Target, a chromo domain-containing protein from Hirsutella rhossiliensis: MQGEKLWAIEAILDSKRTKQKGFQYHILWRGFDLEQATWEPLQNVVNAHIAIRDFEKHSKNKPRPTKQEVQNARLQAQQDVEESEAME

Starting antibody Fv, with each chain numbered sequentially: VH: EVQLVQSGAEVKKPGESLKISCQAFGYTFTFYTIEWIRQMPGQGLEWIGLILPAKDMTNYNENFKGQATLSADKSSSTAYLQWSSLKASDTAMYFCARLNAFNPGDLAYDYWGQGTMVTVSS VL: DVVMTQTPLSLPVTPGEPASISCTSGQSLVSKYGITLLHWYLQKPGQSPKLLIYKVSDRFSGVPDRFSGSGSGTDFTLKISRVEAEDVGVYFCSQALQVPVTFGQGTKLEIK

Co-folded model of the target and the binder:
Amino acid sequence: MQGEKLWAIEAILDSKRTKQKGFQYHILWRGFDLEQATWEPLQNVVNAHIAIRDFEKHSKNKPRPTKQEVQNARLQAQQDVEESEAME
Amino acid sequence: EVQLVQSGAEVKKPGESLKISCQAFGYTFTFYTIEWIRQMPGQGLEWIGLILPAKDMTNYNENFKGQATLSADKSSSTAYLQWSSLKASDTAMYFCARLNAFNPGDLAYDYWGQGTMVTVSS
Amino acid sequence: DVVMTQTPLSLPVTPGEPASISCTSGQSLVSKYGITLLHWYLQKPGQSPKLLIYKVSDRFSGVPDRFSGSGSGTDFTLKISRVEAEDVGVYFCSQALQVPVTFGQGTKLEIK
Repeated sequence: MQGEKLWAIEAILDSKRTKQKGFQYHILWRGFDLEQATWEPLQNVVNAHIAIRDFEKHSKNKPRPTKQEVQNARLQAQQDVEESEAME
Repeated sequence: EVQLVQSGAEVKKPGESLKISCQAFGYTFTFYTIEWIRQMPGQGLEWIGLILPAKDMTNYNENFKGQATLSADKSSSTAYLQWSSLKASDTAMYFCARLNAFNPGDLAYDYWGQGTMVTVSS
Repeated sequence: DVVMTQTPLSLPVTPGEPASISCTSGQSLVSKYGITLLHWYLQKPGQSPKLLIYKVSDRFSGVPDRFSGSGSGTDFTLKISRVEAEDVGVYFCSQALQVPVTFGQGTKLEIK
């Protein structure tokens, strides 16, 4: 999908689930310092499969998104693409 | 029909400042990183820095910190390169380019602006 | 900074003949995900660079199959099986493993 968010991820550092924001990943962006890492909602990084697999392999005690959270994030990501394309 | 359209050529004197623009068409500006590269006459390519417009985050080649400033205006889908206190050695063609970072594996510049020639002479 | 070295710097070629350009990096370009982040760009006369081959061997959209890339780790090759007049320009290799992104000095391909 040409409209996907293609932000360059260096690594996934952490994950959490909160009542306010739901599931999030802590993202280290390529070319930036750890101090500039950001917590991202799943829909912004749902397609970063290689980075996600790597994080899950090395982080057994951290939350993983549920199947429903992944499905919801994919739907939201597709909606973000459609809204962006409608502005074109 | 992805396009990056840069502002026109400029002739400058040493000590003057520069601001060149790079306007994106045909894709969602905030979904990609814009990077800046220059090419001095008869020479290779030199990376200046990058901006992630969605996060308003920038990083610079150490050689250009304090001289180059990158910014973006999301409402106009435009990235800017500013350069303070130009020297004759800053004479170059300046390019913006879009980084393709699919799944974080590609990291190639899939589309480039047409370039902005900046000539700095006394 | 990762040093990128190209040879030759000048490459005159008879039309219809093959051409080969070598690129070496000062360190391995293999990422922690197993991806080799070596790209090739072509700058035709009077134009900006354009992506030709990415990740060593993947041709970008619209690039003819007479262009091929190969290599591993630190040693890479771009080949043109039969050079055409439209292939003239300067070829750059680039590493994207780390910032600053660095480029080879370029190989100027000319018709002789």

The site combines the target's stretch from Gly3 to Ala11, the neighbourhood of Trp29 to Phe32, and helical surfaces around Ile50 and Val81. Binder residues are marked heavy or light; all others are the target's. Every structure and outcome here is a computed prediction, not a measurement.

The first trial changes heavy Phe31 to Arg and heavy Tyr32 to Arg in CDR-H1. The phenylalanine rests against Gly3, Glu4, Lys5 and Val81 and makes backbone hydrogen bonds with Leu6 and Trp7; the tyrosine touches Leu6 and bonds to the Gln2 backbone. Predicted engagement falls sharply. Heavy Arg31 packs only against Glu4, and heavy Arg32 merely grazes the target. Flexible, charged chains probably fit this surface less well than rings.

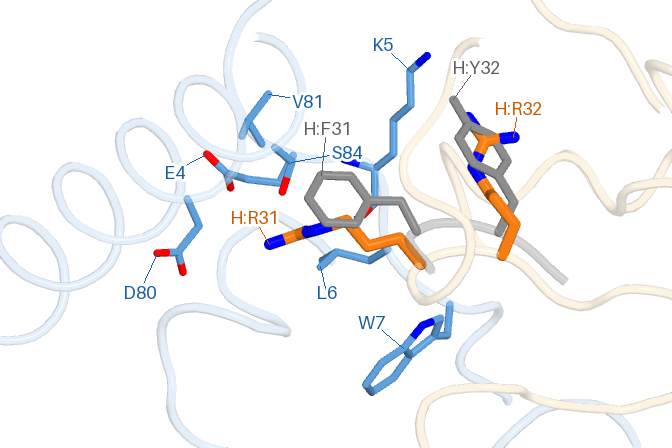
Heavy Phe31 to Arg and Tyr32 to Arg near target Glu4, Lys5 and Trp7, with old side chains gray, new ones orange and target residues blue. In every panel, a dashed line is a polar contact in that particular model; only those that persist from model to model count as bonds in the text.

The next trial combines heavy Tyr27 to Leu, Phe31 to Arg and Asn100 to Leu. Beside the well-packed heavy Phe31, the other two only brush Glu88 and Leu6, respectively. The verdict is a weaker predicted binder. Neither leucine finds a steady partner, and heavy Arg31 holds only Trp7. The missing ring is again a suspect.

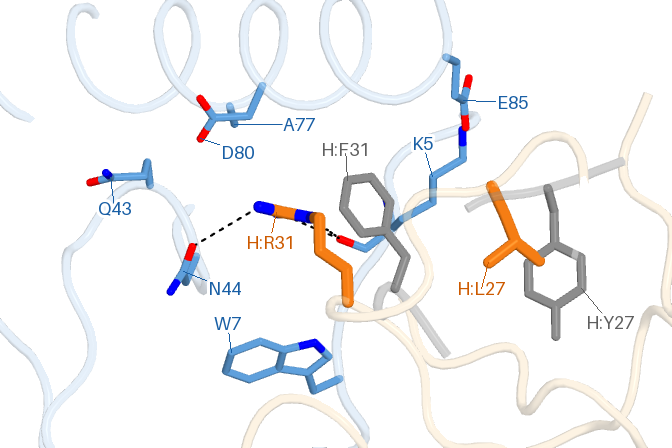
Heavy Phe31 to Arg and Tyr27 to Leu, with target Lys5, Trp7 and Glu85.

Now come heavy Thr33 to Asn, Asn103 to Asp and Ala108 to Asn. Of these, only heavy Asn103, in CDR-H3, has steady contacts, touching Ile50 and bonding to the His49 and Ile50 backbone. Together the replacements are predicted to tighten binding, and all enter the current lead. Heavy Asp103 extends the backbone bonding to Ala51 and packs against Ala48 through Ile50, while the new asparagines touch little or nothing. A carboxylate suits the exposed backbone amides at the start of a helix, a plausible but unisolated explanation.

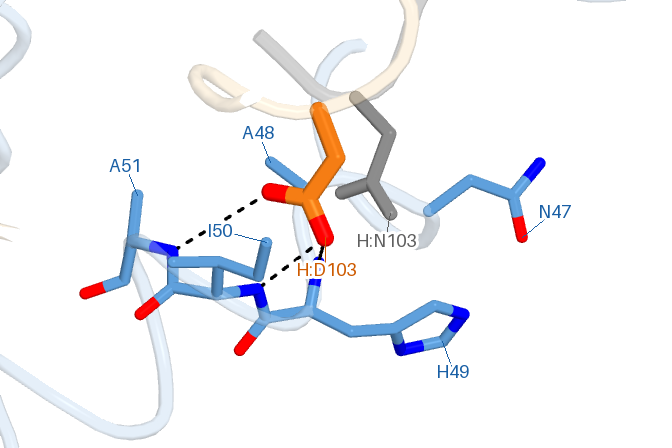
Heavy Asn103 to Asp beside target Ala48, His49, Ile50 and Ala51.

Heavy Phe31 to Trp and Asp103 to Leu alter both the ring against Gly3 to Lys5 and the carboxylate at the helix. Modelled engagement drops. Heavy Trp31 packs broadly, reaching Asp80 and Ser84, but lacks the Leu6 backbone bond. Heavy Leu103 scarcely meets Ile50, and its inability to accept side-chain hydrogen bonds may be the greater cost.

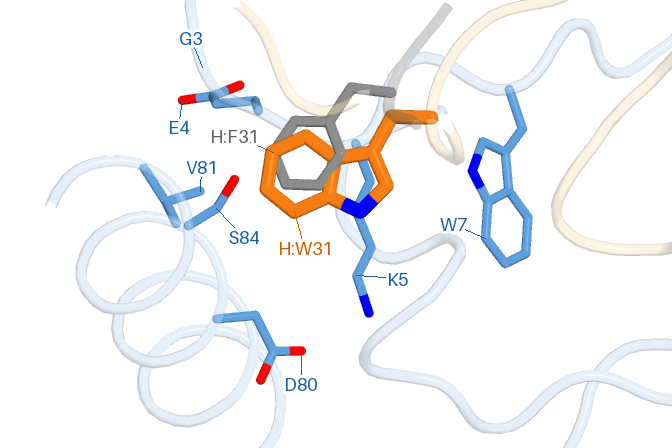
Heavy Phe31 to Trp among target Gly3, Lys5, Trp7, Val81 and Ser84.

Heavy Leu99 to Ile, heavy Leu107 to Phe and light Ala96 to Thr all lie near Arg30, which these residues respectively brush, pack against and hydrogen-bond through the backbone. The result is an equivalent predicted binder, so the lead stands. Heavy Phe107 adds Ala8 and heavy Glu35 gains a salt bridge to Arg30, but light Thr96 loses the backbone bond and heavy Ile99 stays marginal. Gains and losses may cancel.

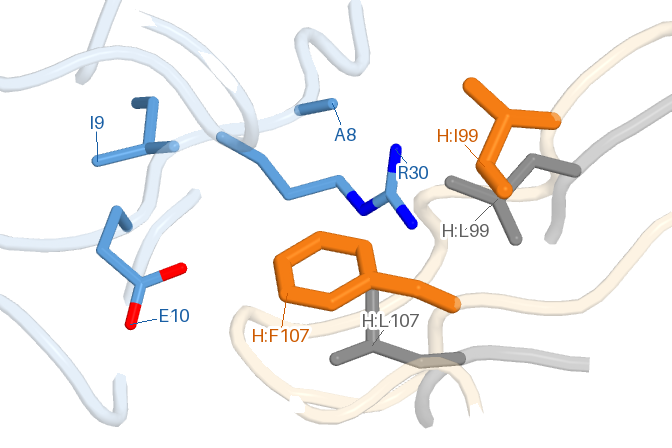
Heavy Leu107 to Phe and Leu99 to Ile near target Ala8 and Arg30.

Another trial pairs heavy Tyr32 to Leu with light Tyr33 to Asn. The heavy tyrosine leans on Leu6; the light one, in CDR-L1, covers Ile50, Ala51 and Asp54 and bonds to the Glu10 backbone. These replacements are expected to loosen binding. Both smaller residues keep only glancing contact, and CDR-H1 loses backbone bonds, suggesting that ring-sized bulk matters at one or both positions.

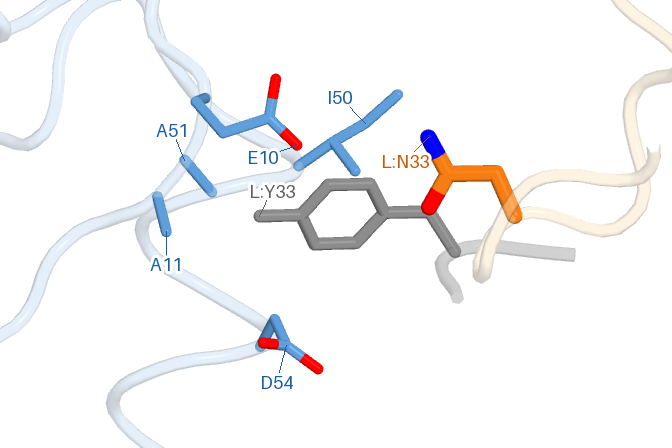
Light Tyr33 to Asn near target Glu10, Ile50, Ala51 and Asp54.

Heavy Phe31 to Leu tests the ring against Gly3, Glu4, Lys5 and Val81 by itself. Predicted engagement is reduced. Leucine retains Lys5 and Val81 but gives up Gly3, Glu4 and the Leu6 backbone bond. Hydrophobicity alone seems insufficient: the flat ring probably helps seat the loop.

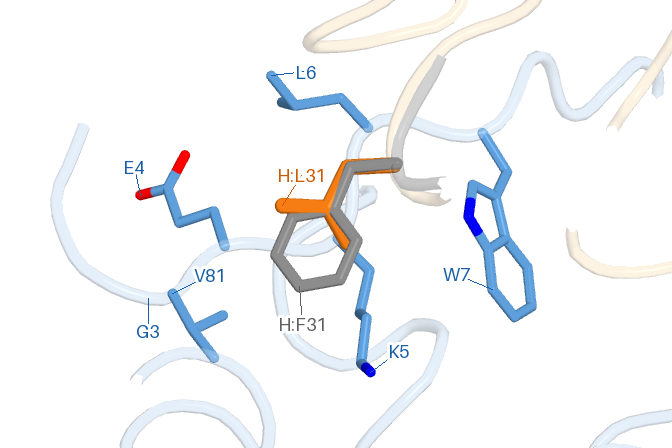
Heavy Phe31 to Leu with target Gly3 through Trp7 and Val81.

Heavy Thr28 to Asn replaces a CDR-H1 residue that only skims Ser84 in the current lead. The variant is judged comparable in predicted binding and is not kept. Asparagine touches and hydrogen-bonds to Ser84, but such a bond may do little more than replace one to water.

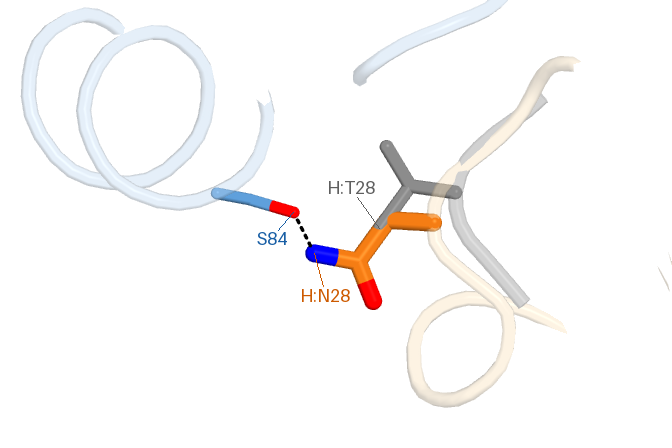
Heavy Thr28 to Asn beside target Ser84.

Next are heavy Tyr27 to Trp, Leu50 to Gly and Leu52 to Gly. The tyrosine has no steady contact, while in CDR-H2 heavy Leu50 meets Phe32 and heavy Leu52 meets Trp7 and Trp29. The combination weakens modelled binding. Heavy Trp27 finds no partner, the glycines hardly reach the target, and the pose shifts. Removing both leucines likely leaves the target's aromatic patch unsupported.

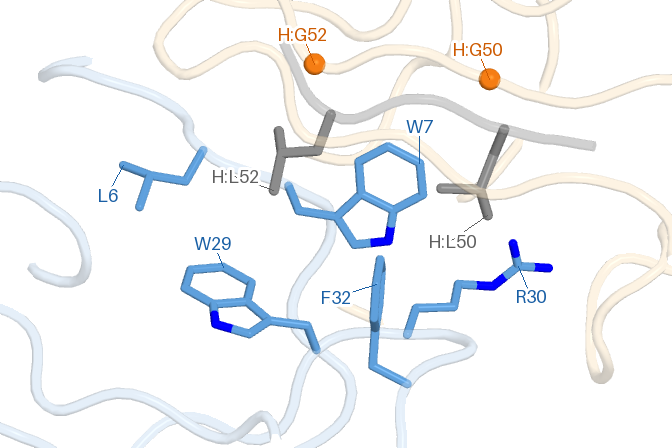
Heavy Leu50 to Gly and Leu52 to Gly facing target Trp7, Trp29 and Phe32.

Heavy Tyr27 to Ile joins light Tyr33 to Phe and light Ala96 to Gln. The first residue is out of steady contact, the second spans Glu10 and the Ile50 helix, and the third bonds to Arg30. Predicted engagement is about the same, and the lead stays. Light Phe33 loses the Glu10 bond but keeps the helix packing, light Gln96 keeps its backbone bond, and heavy Ile27 grazes Glu88. The hydroxyl looks dispensable, though a regained salt bridge from light Lys32 to Asp54 could compensate.

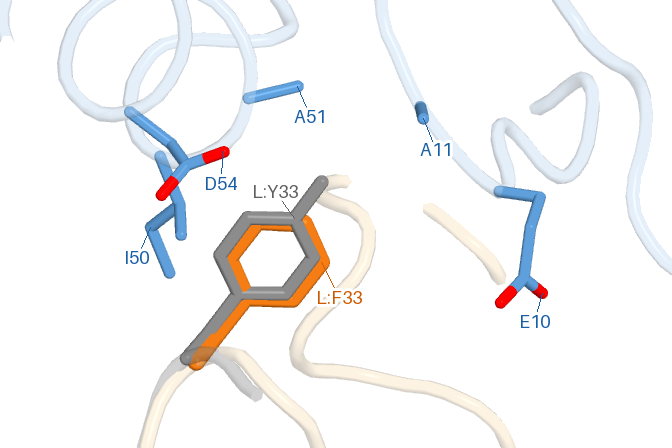
Light Tyr33 to Phe with target Glu10, Ile50, Ala51 and Asp54.

Heavy Asn59 to Ile accompanies light Tyr33 to Val. The asparagine, in CDR-H2, bonds to the Gly31 backbone and touches Phe32; the tyrosine covers the Ile50 helix. The prediction is a much poorer binder. Heavy Ile59 packs against Gly31 and Phe32 without the hydrogen bond, and light Val33 reaches only Ile50. Both losses could contribute.

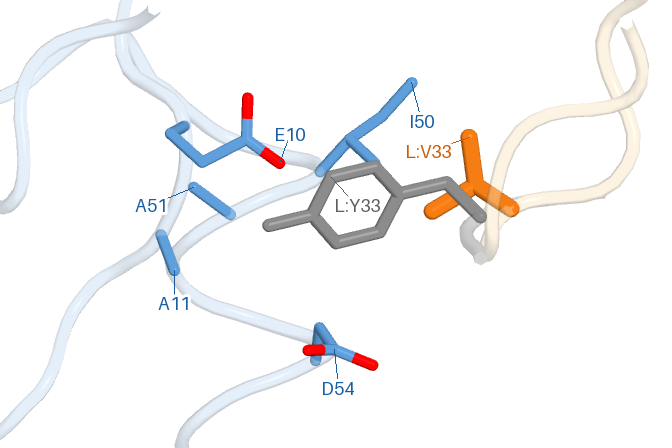
Light Tyr33 to Val near target Ile50, Ala51 and Asp54.

Heavy Ala54 to Glu and Leu107 to Tyr change residues resting on Trp7 and Arg30, respectively. They are expected to preserve binding and are not carried forward. Both contacts persist, and heavy Tyr107 adds a bond to the Ile9 backbone. These positions appear to have room for larger side chains without rewarding them.

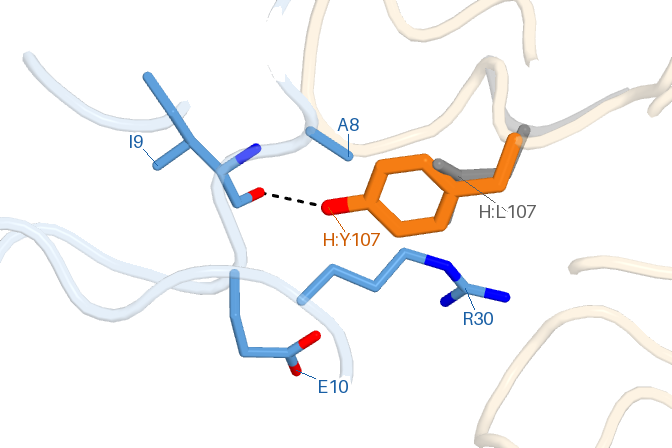
Heavy Leu107 to Tyr near target Ile9 and Arg30.

Heavy Phe31 to Lys and Phe102 to Tyr alter the ring against Gly3 to Lys5 and a CDR-H3 ring on Leu6. Computed engagement is far lower. Heavy Lys31 makes only faint contacts, and heavy Tyr102 trades Leu6 for Gln2 and Lys5. Given the earlier replacements of heavy Phe31, its loss is the likelier cause.

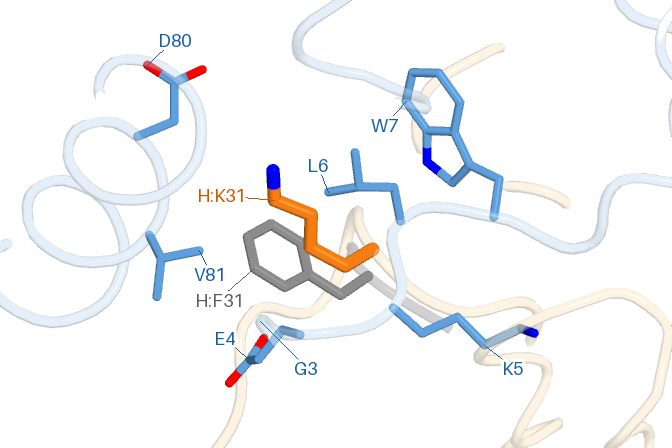
Heavy Phe31 to Lys with target Glu4, Lys5, Trp7 and Val81.

Heavy Asn59 to Ile returns with light Ile35 to Met, revisiting the Gly31 bond and changing a residue that just brushes Ile50. The verdict is impaired predicted binding. Heavy Ile59 again packs without bonding. Light Met35 settles against Ile50, but heavy Asp103 loses its bonds to His49 and Ile50, so either replacement could be responsible.

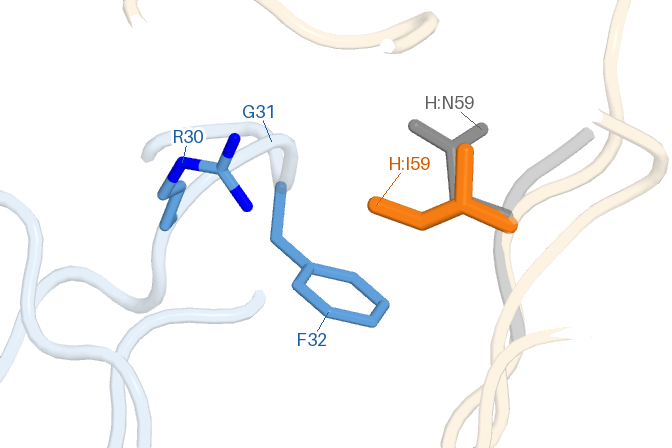
Heavy Asn59 to Ile beside target Gly31 and Phe32.

Heavy Leu107 to Ile reshapes a side chain lying against Arg30. It leaves modelled binding about level, and the lead is unchanged. Isoleucine makes the same contact, consistent with the tolerance seen for phenylalanine and tyrosine here.

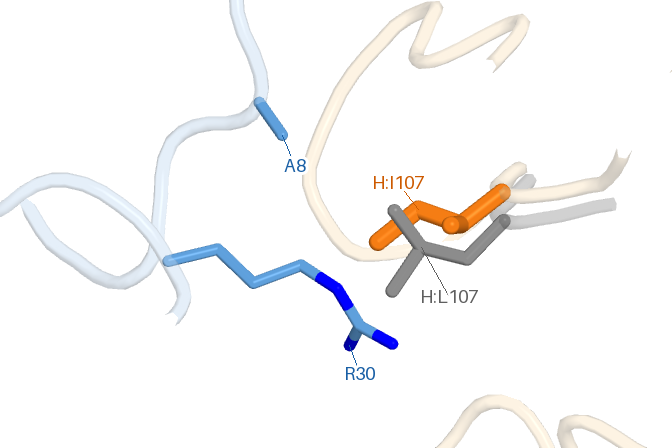
Heavy Leu107 to Ile near target Ala8 and Arg30.

Heavy Pro53 to Ile and Phe102 to Arg replace a residue without steady contacts and the ring on Leu6. Predicted engagement improves, and both join the current lead. Heavy Arg102 keeps Leu6 and adds a salt bridge to Glu4, although heavy Phe31 and Asp103 shed some contacts. Arginine's long stem and charged tip plausibly suit these neighbours; heavy Ile53 stays clear of the target but could influence loop shape.

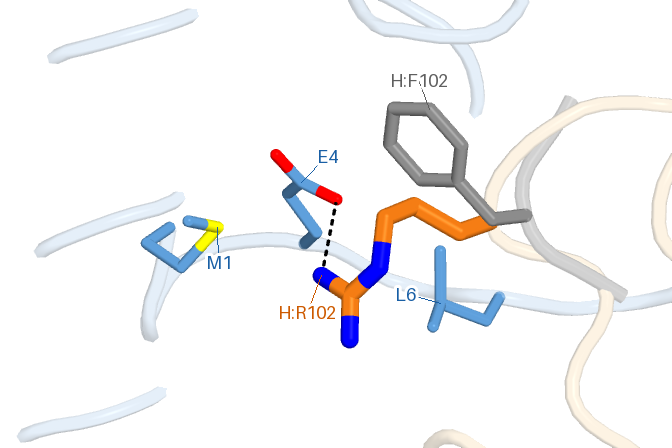
Heavy Phe102 to Arg with target Met1, Glu4 and Leu6.

Heavy Tyr32 to Phe and light Leu97 to His change residues that pack against Leu6 and skim Arg30, respectively. The variant is a comparable predicted binder and is not adopted. Both contacts persist, suggesting that the ring at heavy position 32 does its job without a hydroxyl.

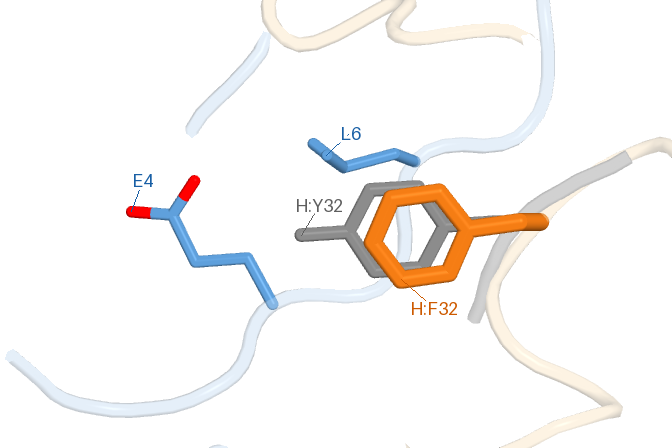
Heavy Tyr32 to Phe near target Glu4 and Leu6.

Heavy Thr28 to Ile replaces a residue now lightly touching Val81 and Ser84. It is predicted to tighten binding and is kept. Isoleucine packs against both, while heavy Phe31 regains Gly3 and heavy Asp103 recovers Ala48 and its His49 bond. Added nonpolar surface seems to suit this helix better than asparagine's hydrogen bond did.

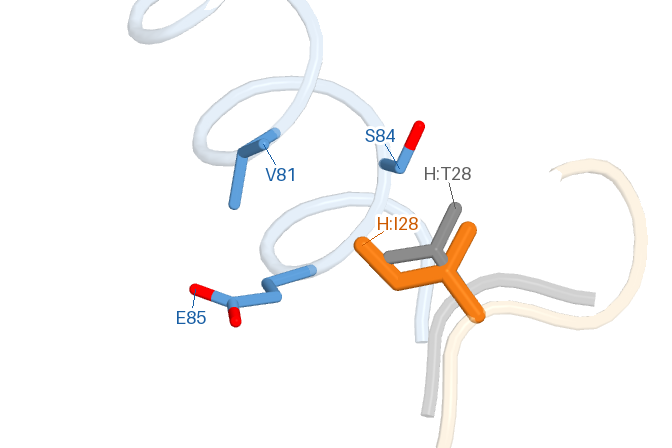
Heavy Thr28 to Ile beside target Val81, Ser84 and Glu85.

This design is the best overall, with a confidently modelled interface and far stronger predicted binding than the start. It carries heavy Thr28 to Ile, Thr33 to Asn, Pro53 to Ile, Phe102 to Arg, Asn103 to Asp and Ala108 to Asn.

Final sequence: VH: EVQLVQSGAEVKKPGESLKISCQAFGYIFTFYNIEWIRQMPGQGLEWIGLILIAKDMTNYNENFKGQATLSADKSSSTAYLQWSSLKASDTAMYFCARLNARDPGDLNYDYWGQGTMVTVSS VL: DVVMTQTPLSLPVTPGEPASISCTSGQSLVSKYGITLLHWYLQKPGQSPKLLIYKVSDRFSGVPDRFSGSGSGTDFTLKISRVEAEDVGVYFCSQALQVPVTFGQGTKLEIK

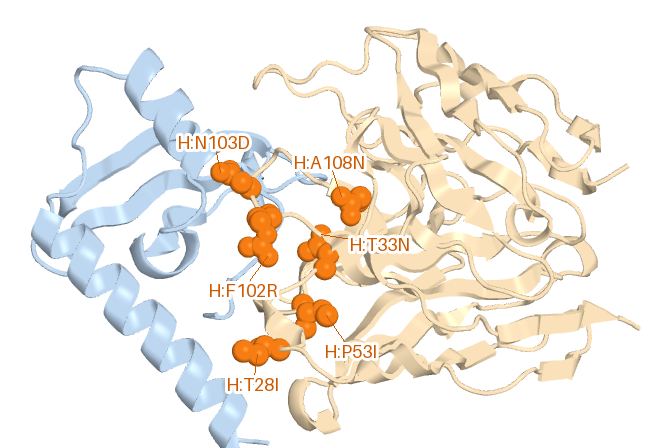
The final complex, with the target pale blue, the binder pale orange and side chains that differ from the start as orange spheres.

For this target, the predictions favor phenylalanine at heavy 31 against Gly3 to Lys5 and Val81, with isoleucine at heavy 28 on the adjoining helix. Combined replacements also point to aromatic rings at heavy 32 and light 33, leucines at heavy 50 and 52 against the aromatic patch, asparagine at heavy 59 for the Gly31 backbone, arginine at heavy 102 for Glu4, and aspartate at heavy 103 for the backbone of His49 to Ala51. Heavy 107 accepts varied bulky side chains. The predictions argue against charged or smaller residues at heavy 31, shrinking the other rings, stripping the CDR-H2 leucines, and trading the backbone-binding side chains at heavy 59 and 103 for nonpolar ones.